Designing a minibinder against acireductone dioxygenase 4

The target is acireductone dioxygenase 4, a eukaryotic member of an enzyme family involved in methionine salvage. The binding site runs across several strands and the helices and loops beside them, and includes a pocket lined with histidines and nonpolar side chains.

Target sequence: MAHLVWMLGENGEEKSFENPNELLPLSRLEEIGVLYWHLDPKKSESEEELTKIRRERGYSYFDLTEICPDKLENYEEKLKSFYCEHIHADEEIRYCLEGSGYFDVRDKDDKWIRIWIKEGDMIILPAGIYHRFIVDSNNYIKLMRLFIGEPVWTAYNRPQEDHPVRQEYVKNVKGDTGFALAAH

Starting sequence of the 90-residue binder: SSIKEAMREALREARRRGLSYAQAAKALTEEKGFYGFALFLNAYKDGDAELRRAAKKMLEELKRDDRDLYEFLKETVRMYRPPKQEDINM

Predicted structure:
Amino acid sequence: MAHLVWMLGENGEEKSFENPNELLPLSRLEEIGVLYWHLDPKKSESEEELTKIRRERGYSYFDLTEICPDKLENYEEKLKSFYCEHIHADEEIRYCLEGSGYFDVRDKDDKWIRIWIKEGDMIILPAGIYHRFIVDSNNYIKLMRLFIGEPVWTAYNRPQEDHPVRQEYVKNVKGDTGFALAAH
Amino acid sequence: SSIKEAMREALREARRRGLSYAQAAKALTEEKGFYGFALFLNAYKDGDAELRRAAKKMLEELKRDDRDLYEFLKETVRMYRPPKQEDINM
């Protein structure tokens, strides 16, 4: 079975085929507050599980978003903005219905972890985690995006160490407490 | 779009099978899972007149013939909103 998660190089680069990136177990995502499910979108059992997740977490909004050249206006400019490392003030819930793409997240040591999201993969990035999105060679992904109440999609580009949501994230992530006890 | 054509094909297949609109809706969701829900939602919210009529007839017949699925689809329709281009952020 192909692994979905790996470390990027020190500067965020993919390593060569001869010296591939370090594969990671999914448990490494739990350490940084990232949640994951695999929900085959063609199975009714996945509908039941998604409904349970929605109720437990309070999601009351969703949309269907396609990232590809013929559906996204200003495609190249948008791709550049997605690739700028940022946080959101709310958790980011993305469920891949078709296609694939990469979500890169910063780990506790501020190193890049790349998560390959394919059809059936659902991920929740915690509010305040630094992340970015990049298309893969398929150049297409269709996502369900979920939210509590009326969505706010604002991206806050790094640095954001003064942002209250960033500070709360750092405080909650065990093993990164040396700098997480800033102001209250 | 390919989503709209997929829904038209599902409706043609339902007609070939002799299914009612309620039976077609049930087949769509049971056989295609979340993809089937996406087809229904697109037809109901963003479809042309033909697709919107079909989706509405599905709901009308489900209200009578399968109340649980009817209530589920009604709730799902209420939660869904097509995104504006400016709101597409990752």

All structures and binding effects described here are computed, and none has been measured. Each candidate is compared with the baseline, the best design so far, and its mutations carry forward only if it becomes the new baseline.

What does P83Y/Q85H/D87I do in the binder's C-terminal tail? P83 rests on target D63 and L64, Q85 hydrogen-bonds to the backbone of target K71 and E73, and D87 lies against target W153 while its backbone bonds to R145. Predicted affinity decreases sharply, and the binder has no reliable placement. Losing proline's rigidity or the two polar side chains may unsettle the tail, but their effects cannot be separated.

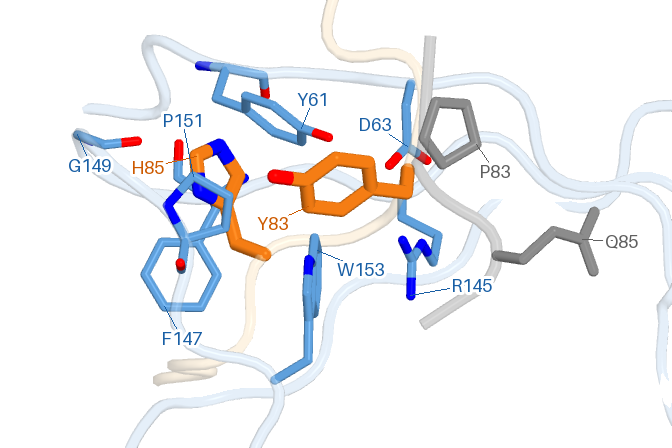
Q85H and P83Y are laid onto the baseline pose near target D63, R145 and W153, with old side chains gray, new ones orange and target residues blue. In every panel, a dashed line is a polar contact in that particular model; only those that persist from model to model count as bonds in the text.

How does R81Y/Q85N fare? Binder R81 lies on target Y61, shares a backbone hydrogen bond with F62 and forms a salt bridge with E150, while binder Q85 reaches target K71 and E73. This candidate is predicted to bind more weakly, with an uncertain pose. Tyrosine cannot keep the salt bridge, which may contribute.

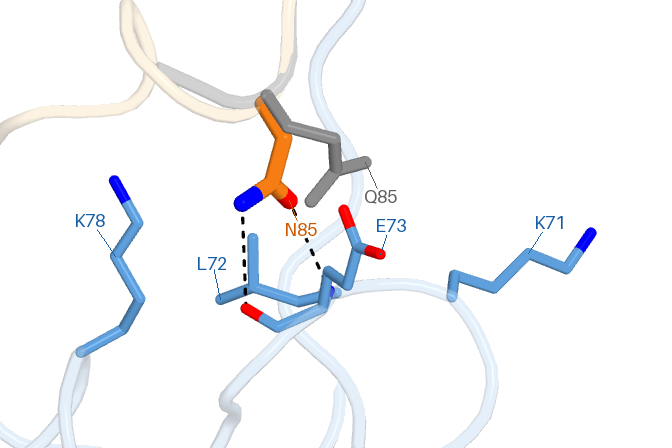
Q85N is shown with target K71, L72, E73 and K78.

What about P83A/D87N, at the proline on target D63 and L64 and the aspartate beside target R145 and W153? Predicted affinity is essentially unchanged, so the baseline stays. A83 retains the D63 contact, N87 keeps both of the aspartate's contacts, and binder Q85 now touches target L72. Neither the proline ring nor the negative charge appears essential.

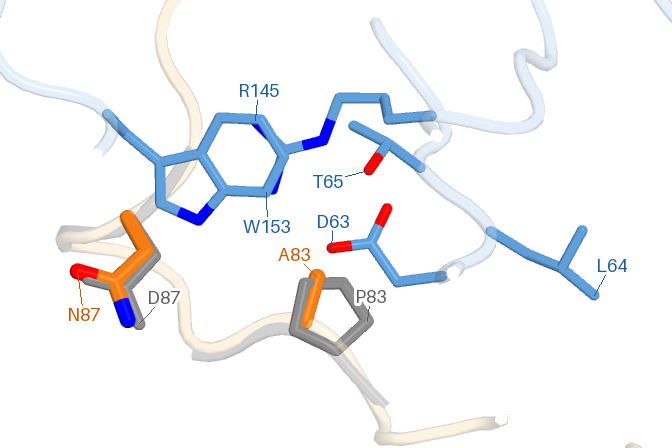
P83A and D87N appear beside target D63, L64, R145 and W153.

What follows from F34Y/R81Y/D87T? F34, in the binder's third helix, sits against target P41, E47, L50 and Y95, while R81 pairs with target E150 and D87 meets target R145 and W153. The predicted effect is strongly negative, and no dependable pose emerges. Crowding by the added hydroxyl at position 34 could compound the loss of the salt bridge.

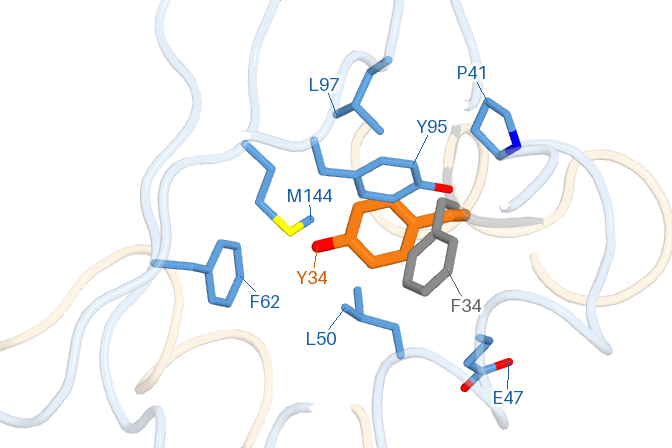
F34Y is laid onto the baseline pose among target P41, E47, L50 and Y95.

How does R81Y/Q85I compare, replacing the partner of target E150 and the glutamine bonded to target K71 and E73? Predicted affinity is lower, and the new contacts cannot be assigned. Every candidate containing R81Y has lost ground, which suggests that the arginine matters, although it never changes alone.

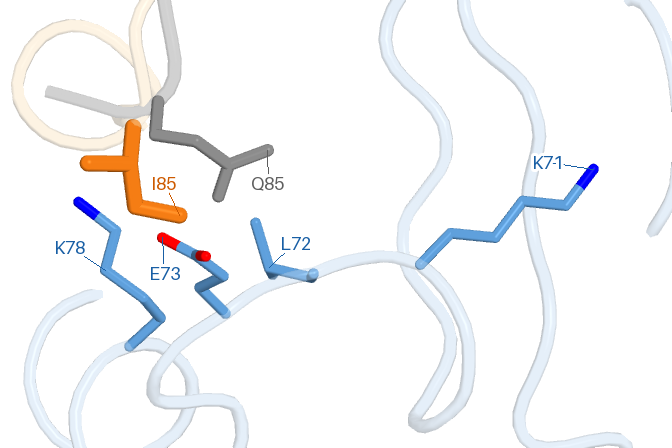
Q85I is drawn with target K71, L72, E73 and K78.

What happens with I3Y/F37R/Y80V? I3, in the first helix, only grazes target K142, F37 in the third helix leans on target E47, and Y80 in the tail covers target F62, D63 and L64. Predicted affinity decreases, leaving the pose unresolved. Valine is probably too small to cover that strand as tyrosine does, though either other mutation could share the blame.

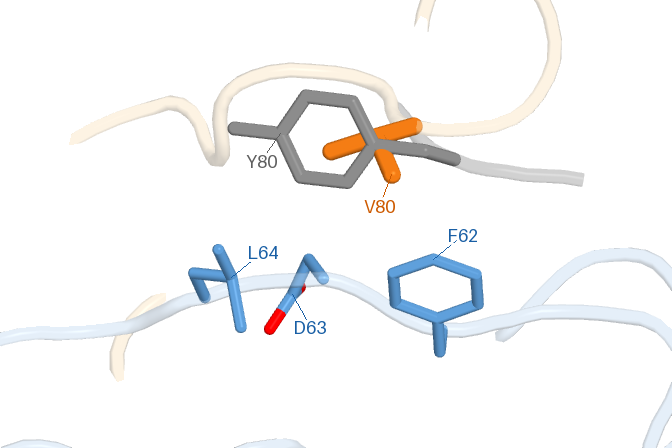
Y80V is shown against target F62, D63 and L64.

Where does Y35G/M79Q lead? Y35 shares a backbone hydrogen bond with target P41, and M79, in the fifth helix, lies against target R54, S60 and F62 and bonds to the F62 backbone. The binder is predicted to bind more weakly and cannot be placed with confidence. Glycine may loosen the third helix, and glutamine may suit the F62 ring less well than nonpolar methionine.

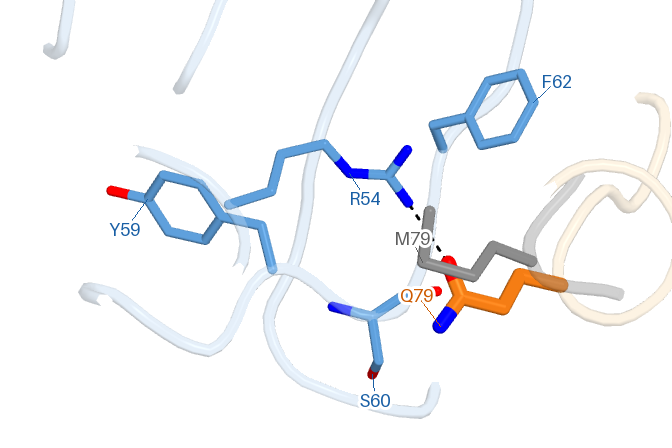
M79Q appears with target R54, Y59, S60 and F62.

What does D87S/I88M/M90Y do at the tail's tip? D87 touches target W153, I88 rests on target T65 and L72, and M90 sits among target F82, F103, F133 and L143, its backbone bonded to H86, H88 and H131. Predicted affinity is much lower, with no trustworthy pose. One plausible cause is that a rigid, hydroxyl-bearing ring fits this pocket less well than flexible methionine.

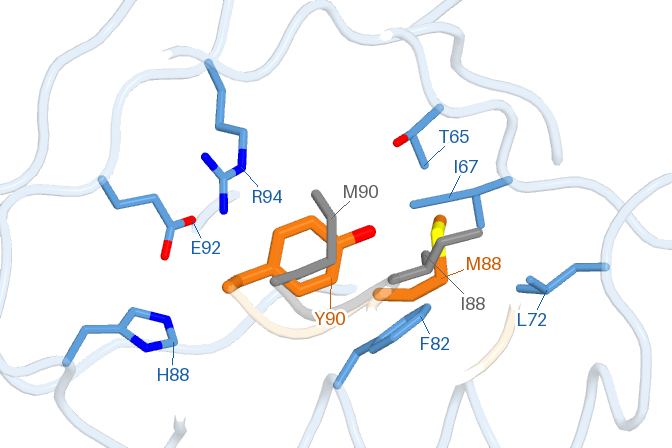
M90Y and I88M are shown near target T65, I67, L72, F82 and H88.

What is the effect of I3F/E75R/D87P? I3 brushes target K142, E75 in the fifth helix has no lasting partner, and the D87 backbone bonds to target R145. Predicted affinity decreases greatly, and the binder's position is uncertain. Proline restricts the backbone and may distort the tail, although the other mutations could also matter.

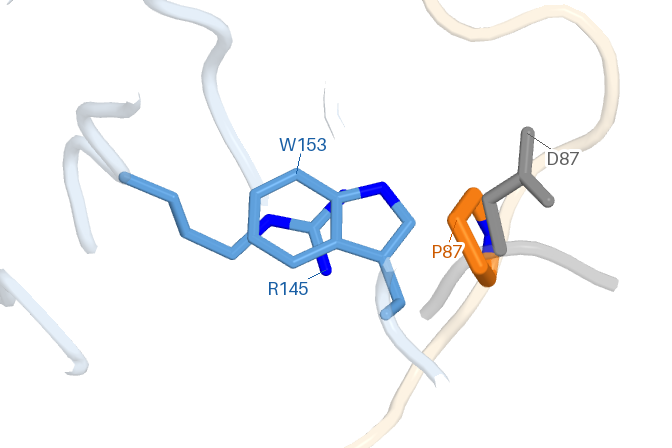
D87P is drawn beside target R145 and W153.

How does S1D/F34P turn out? S1 lies just within reach of target K71, while F34 contacts target P41, E47, L50 and Y95 and bonds to the P41 backbone. The modelled interface improves greatly, and this becomes the baseline. P34 gives up that bond and the L50 contact but nestles against P41, S46, E47 and Y95. Binder S2 gains a hydrogen bond to target E66, and binder I3 settles onto target L64 and E66. Since D1 sits near the like-charged E66, the compact proline seems the likelier contributor, perhaps by letting the binder seat more closely, but it is not tested alone.

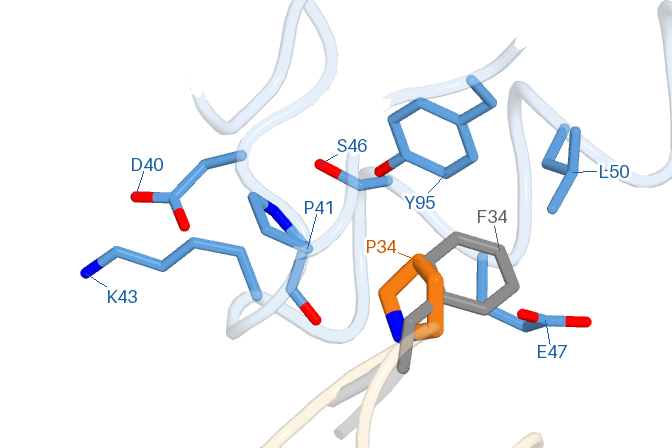
F34P is shown among target P41, S46, E47, L50 and Y95.

What does E30L/Y35M do to this baseline? E30, in the second helix, skims target S44, while Y35 now lies against target P41 and K42 and hydrogen-bonds to K142. The modelled interface deteriorates badly, and the pose shifts. The L30 backbone bonds to K142, but M35 finds no steady partner, and the binder loses its S2 bond to target E66 and its I3 contact with target L64. The tyrosine's ring and hydroxyl probably help position the helices.

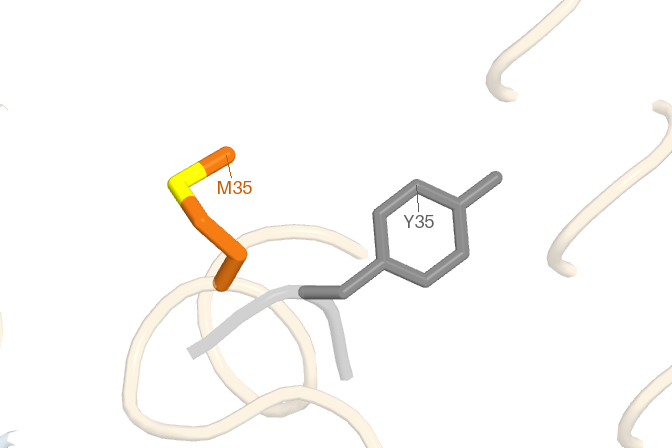
Y35M is shown with the old binder laid onto the new pose and no target residue close enough to draw.

What comes of D1S/T76Q/N89D? D1 is near the negative target E66, T76 in the fifth helix touches target F62, and N89 rests on target W153 and bonds to its backbone. Predicted affinity increases, and all three mutations carry forward. Q76 keeps the F62 contact and adds a hydrogen bond to target E47, while S1 removes the like-charge pairing. These gains may outweigh the losses: D89 keeps only its backbone bond to target R145, and binder S2 lets go of E66.

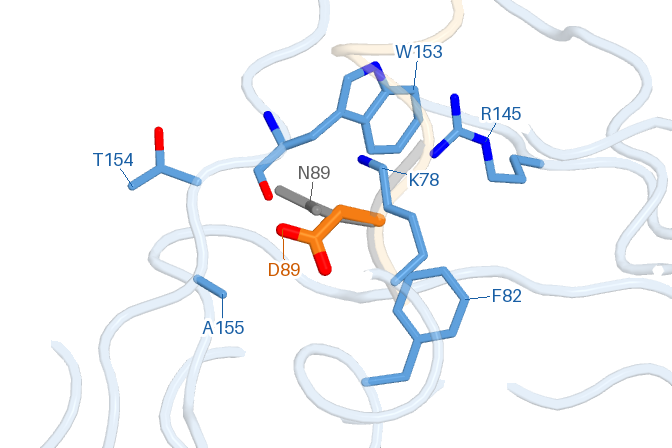
N89D appears with target F82, R145, W153 and T154.

What about I3L/R81I? I3 lies on target L64, E66 and K142, and R81 runs along target Y61 and F62 while pairing with E150. This candidate is predicted to bind far more weakly. L3 keeps the same partners and I81 still holds Y61 and F62, but the E150 salt bridge disappears, as does one between binder E75 and target R55. Together with the R81Y candidates, this points to the value of positive charge at position 81.

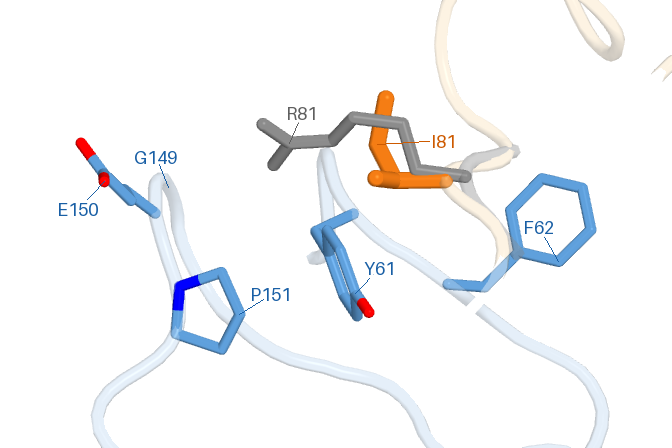
R81I is drawn with target Y61, F62 and E150.

How does L41A/F72K/D89N perform? L41 in the third helix touches target F62, F72 in the fifth touches target E47, and D89 bonds through its backbone to target R145. Predicted affinity is higher, making this the baseline. N89 recovers its packing and hydrogen bond with target W153, plausibly because an amide can donate a hydrogen bond where aspartate cannot. A41 scarcely reaches F62, and K72 has no steady partner. Binder S1 gains target K71 and binder S2 bonds to target E66 and Y140, while binder Y35 and E75 lose target K42 and R55, respectively. No single mutation can take the credit.

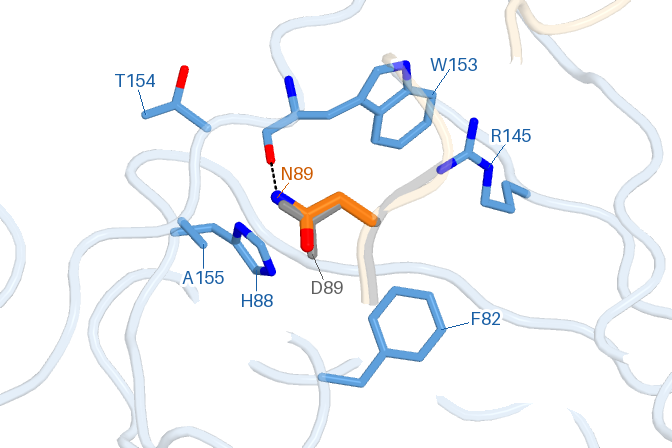
D89N is shown beside target F82, R145, W153 and T154.

What changes with E30H/F37Y/Q76T? E30 grazes target S44, F37 leans on target E47, and Q76 bonds to E47 while touching target F62. Predicted affinity stays about level, and the baseline is retained. H30 remains peripheral, Y37 keeps the E47 contact, and T76 touches F62 without the hydrogen bond. That bond therefore seems dispensable, at least in this combination.

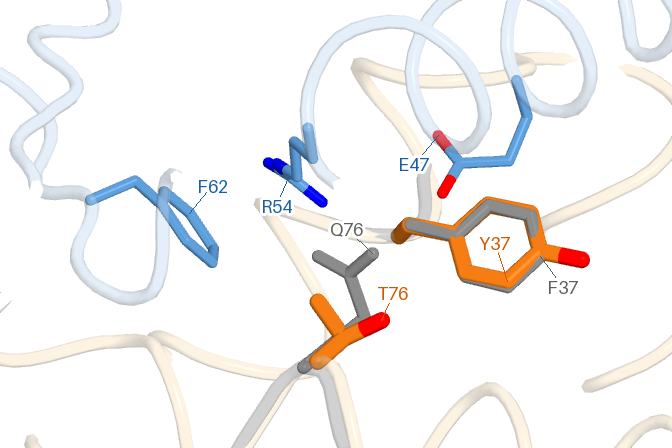
Q76T and F37Y appear with target E47, R54 and F62.

What does Y35F/A38L/Y80R bring? Y35 contacts target P41, L97 and K142, hydrogen-bonding to the lysine, nearby A38 rests on target L64, and Y80 spans target F62 to L64. The predicted effect is strongly negative, with no reliable pose to inspect. Phenylalanine lacks the hydrogen-bonding hydroxyl, leucine may crowd L64, and arginine puts a charge on a partly nonpolar patch. Any of these could contribute.

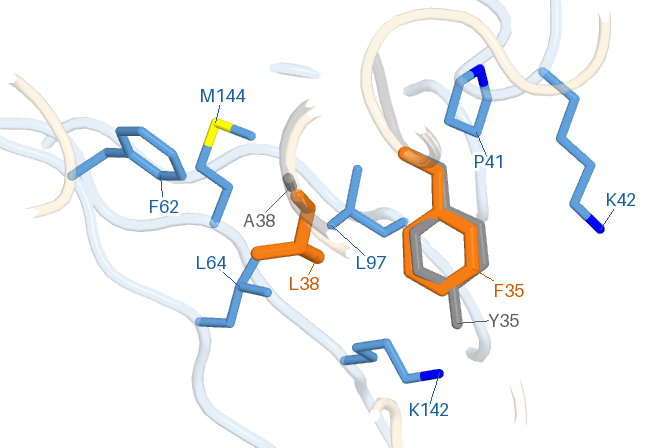
Y35F and A38L are laid onto the baseline pose near target P41, L64, L97 and K142.

How does E30R/Q85A compare? E30 makes only glancing contact with target S44, while Q85 lies on target E73 and bonds to the backbone of K71 and E73. The predicted effect is roughly neutral, so neither mutation is kept. R30 stays at the margin, and A85 retains only a backbone bond to target K78, while the binder's R81 backbone gains a bond to target Y61. The glutamine side chain appears optional, suggesting that earlier losses involving it may owe more to the accompanying mutations.

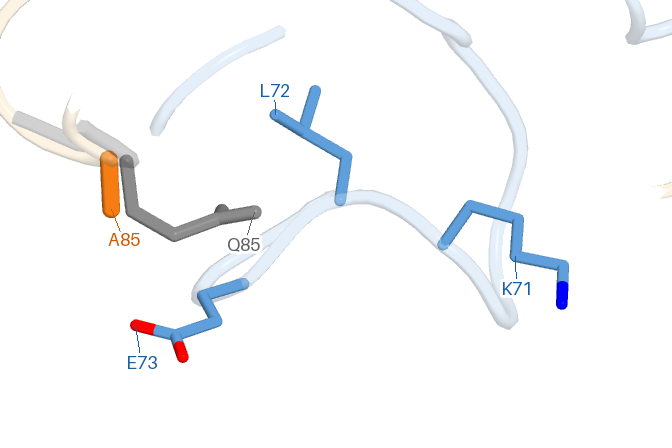
Q85A is drawn beside target K71, L72 and E73.

What results from Y80R/I88F? Y80 covers target F62, D63 and L64, and I88 sits on target T65 and L72. Predicted affinity decreases steeply. R80 loses the L64 contact, F88 lies against target K78 and F82 instead of T65 and L72, and binder S2 loses its bonds to target Y140 and K142. Both candidates with Y80R fare poorly, consistent with a preference for tyrosine there, though the bulkier ring at position 88 may also fit badly.

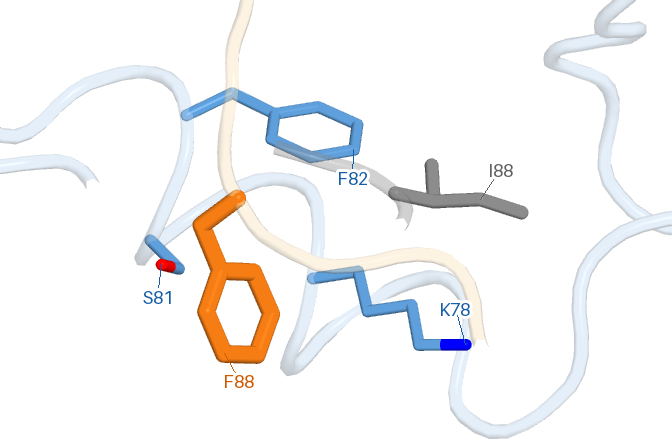
I88F is shown with the old binder laid onto the new pose, near target K78, S81 and F82.

The best design overall is the baseline established by L41A/F72K/D89N. It differs from the start by F34P/L41A/F72K/T76Q, has a confidently modelled interface, and is predicted to bind much more tightly than the starting design.

Final sequence: SSIKEAMREALREARRRGLSYAQAAKALTEEKGPYGFALFANAYKDGDAELRRAAKKMLEELKRDDRDLYEKLKEQVRMYRPPKQEDINM

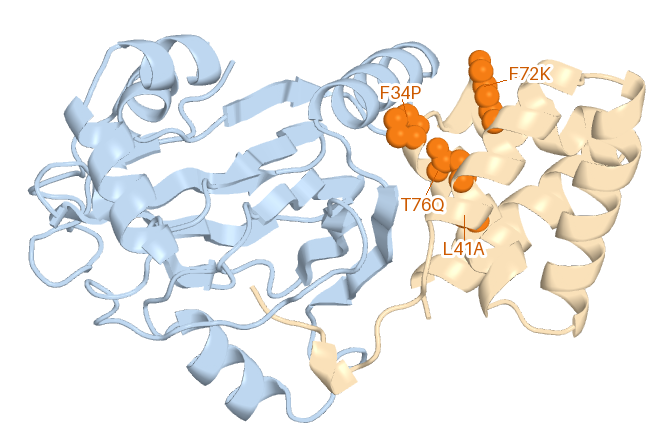
The whole final complex shows the target in pale blue and the binder in pale orange, with side chains that differ from the start as orange spheres.

Against this target, the predictions favor a tail that follows the strand around target F62 and ends in the histidine-lined pocket. The preferred binder has methionine at 79 and tyrosine at 80 to cover that strand, and arginine at 81 to pair with target E150. It finishes with a branched nonpolar isoleucine at 88 on target T65 and L72, an asparagine amide at 89 for the target W153 backbone, and a flexible methionine at 90 in the pocket.

On the binder's helices, the predictions favor compact proline at 34, tyrosine at 35 between target P41 and K142, and small alanine at 38, with S2 and I3 meeting target E66. Binder positions 30, 37, 76, 83, 85 and 87 each accept at least one substitution with little predicted change. The predictions argue against negative charge beside target E66, removing the charge at 81, replacing the tyrosines at 35 or 80, and placing aromatic rings at 88 or 90. Because the mutations come in groups, each of these preferences remains an inference.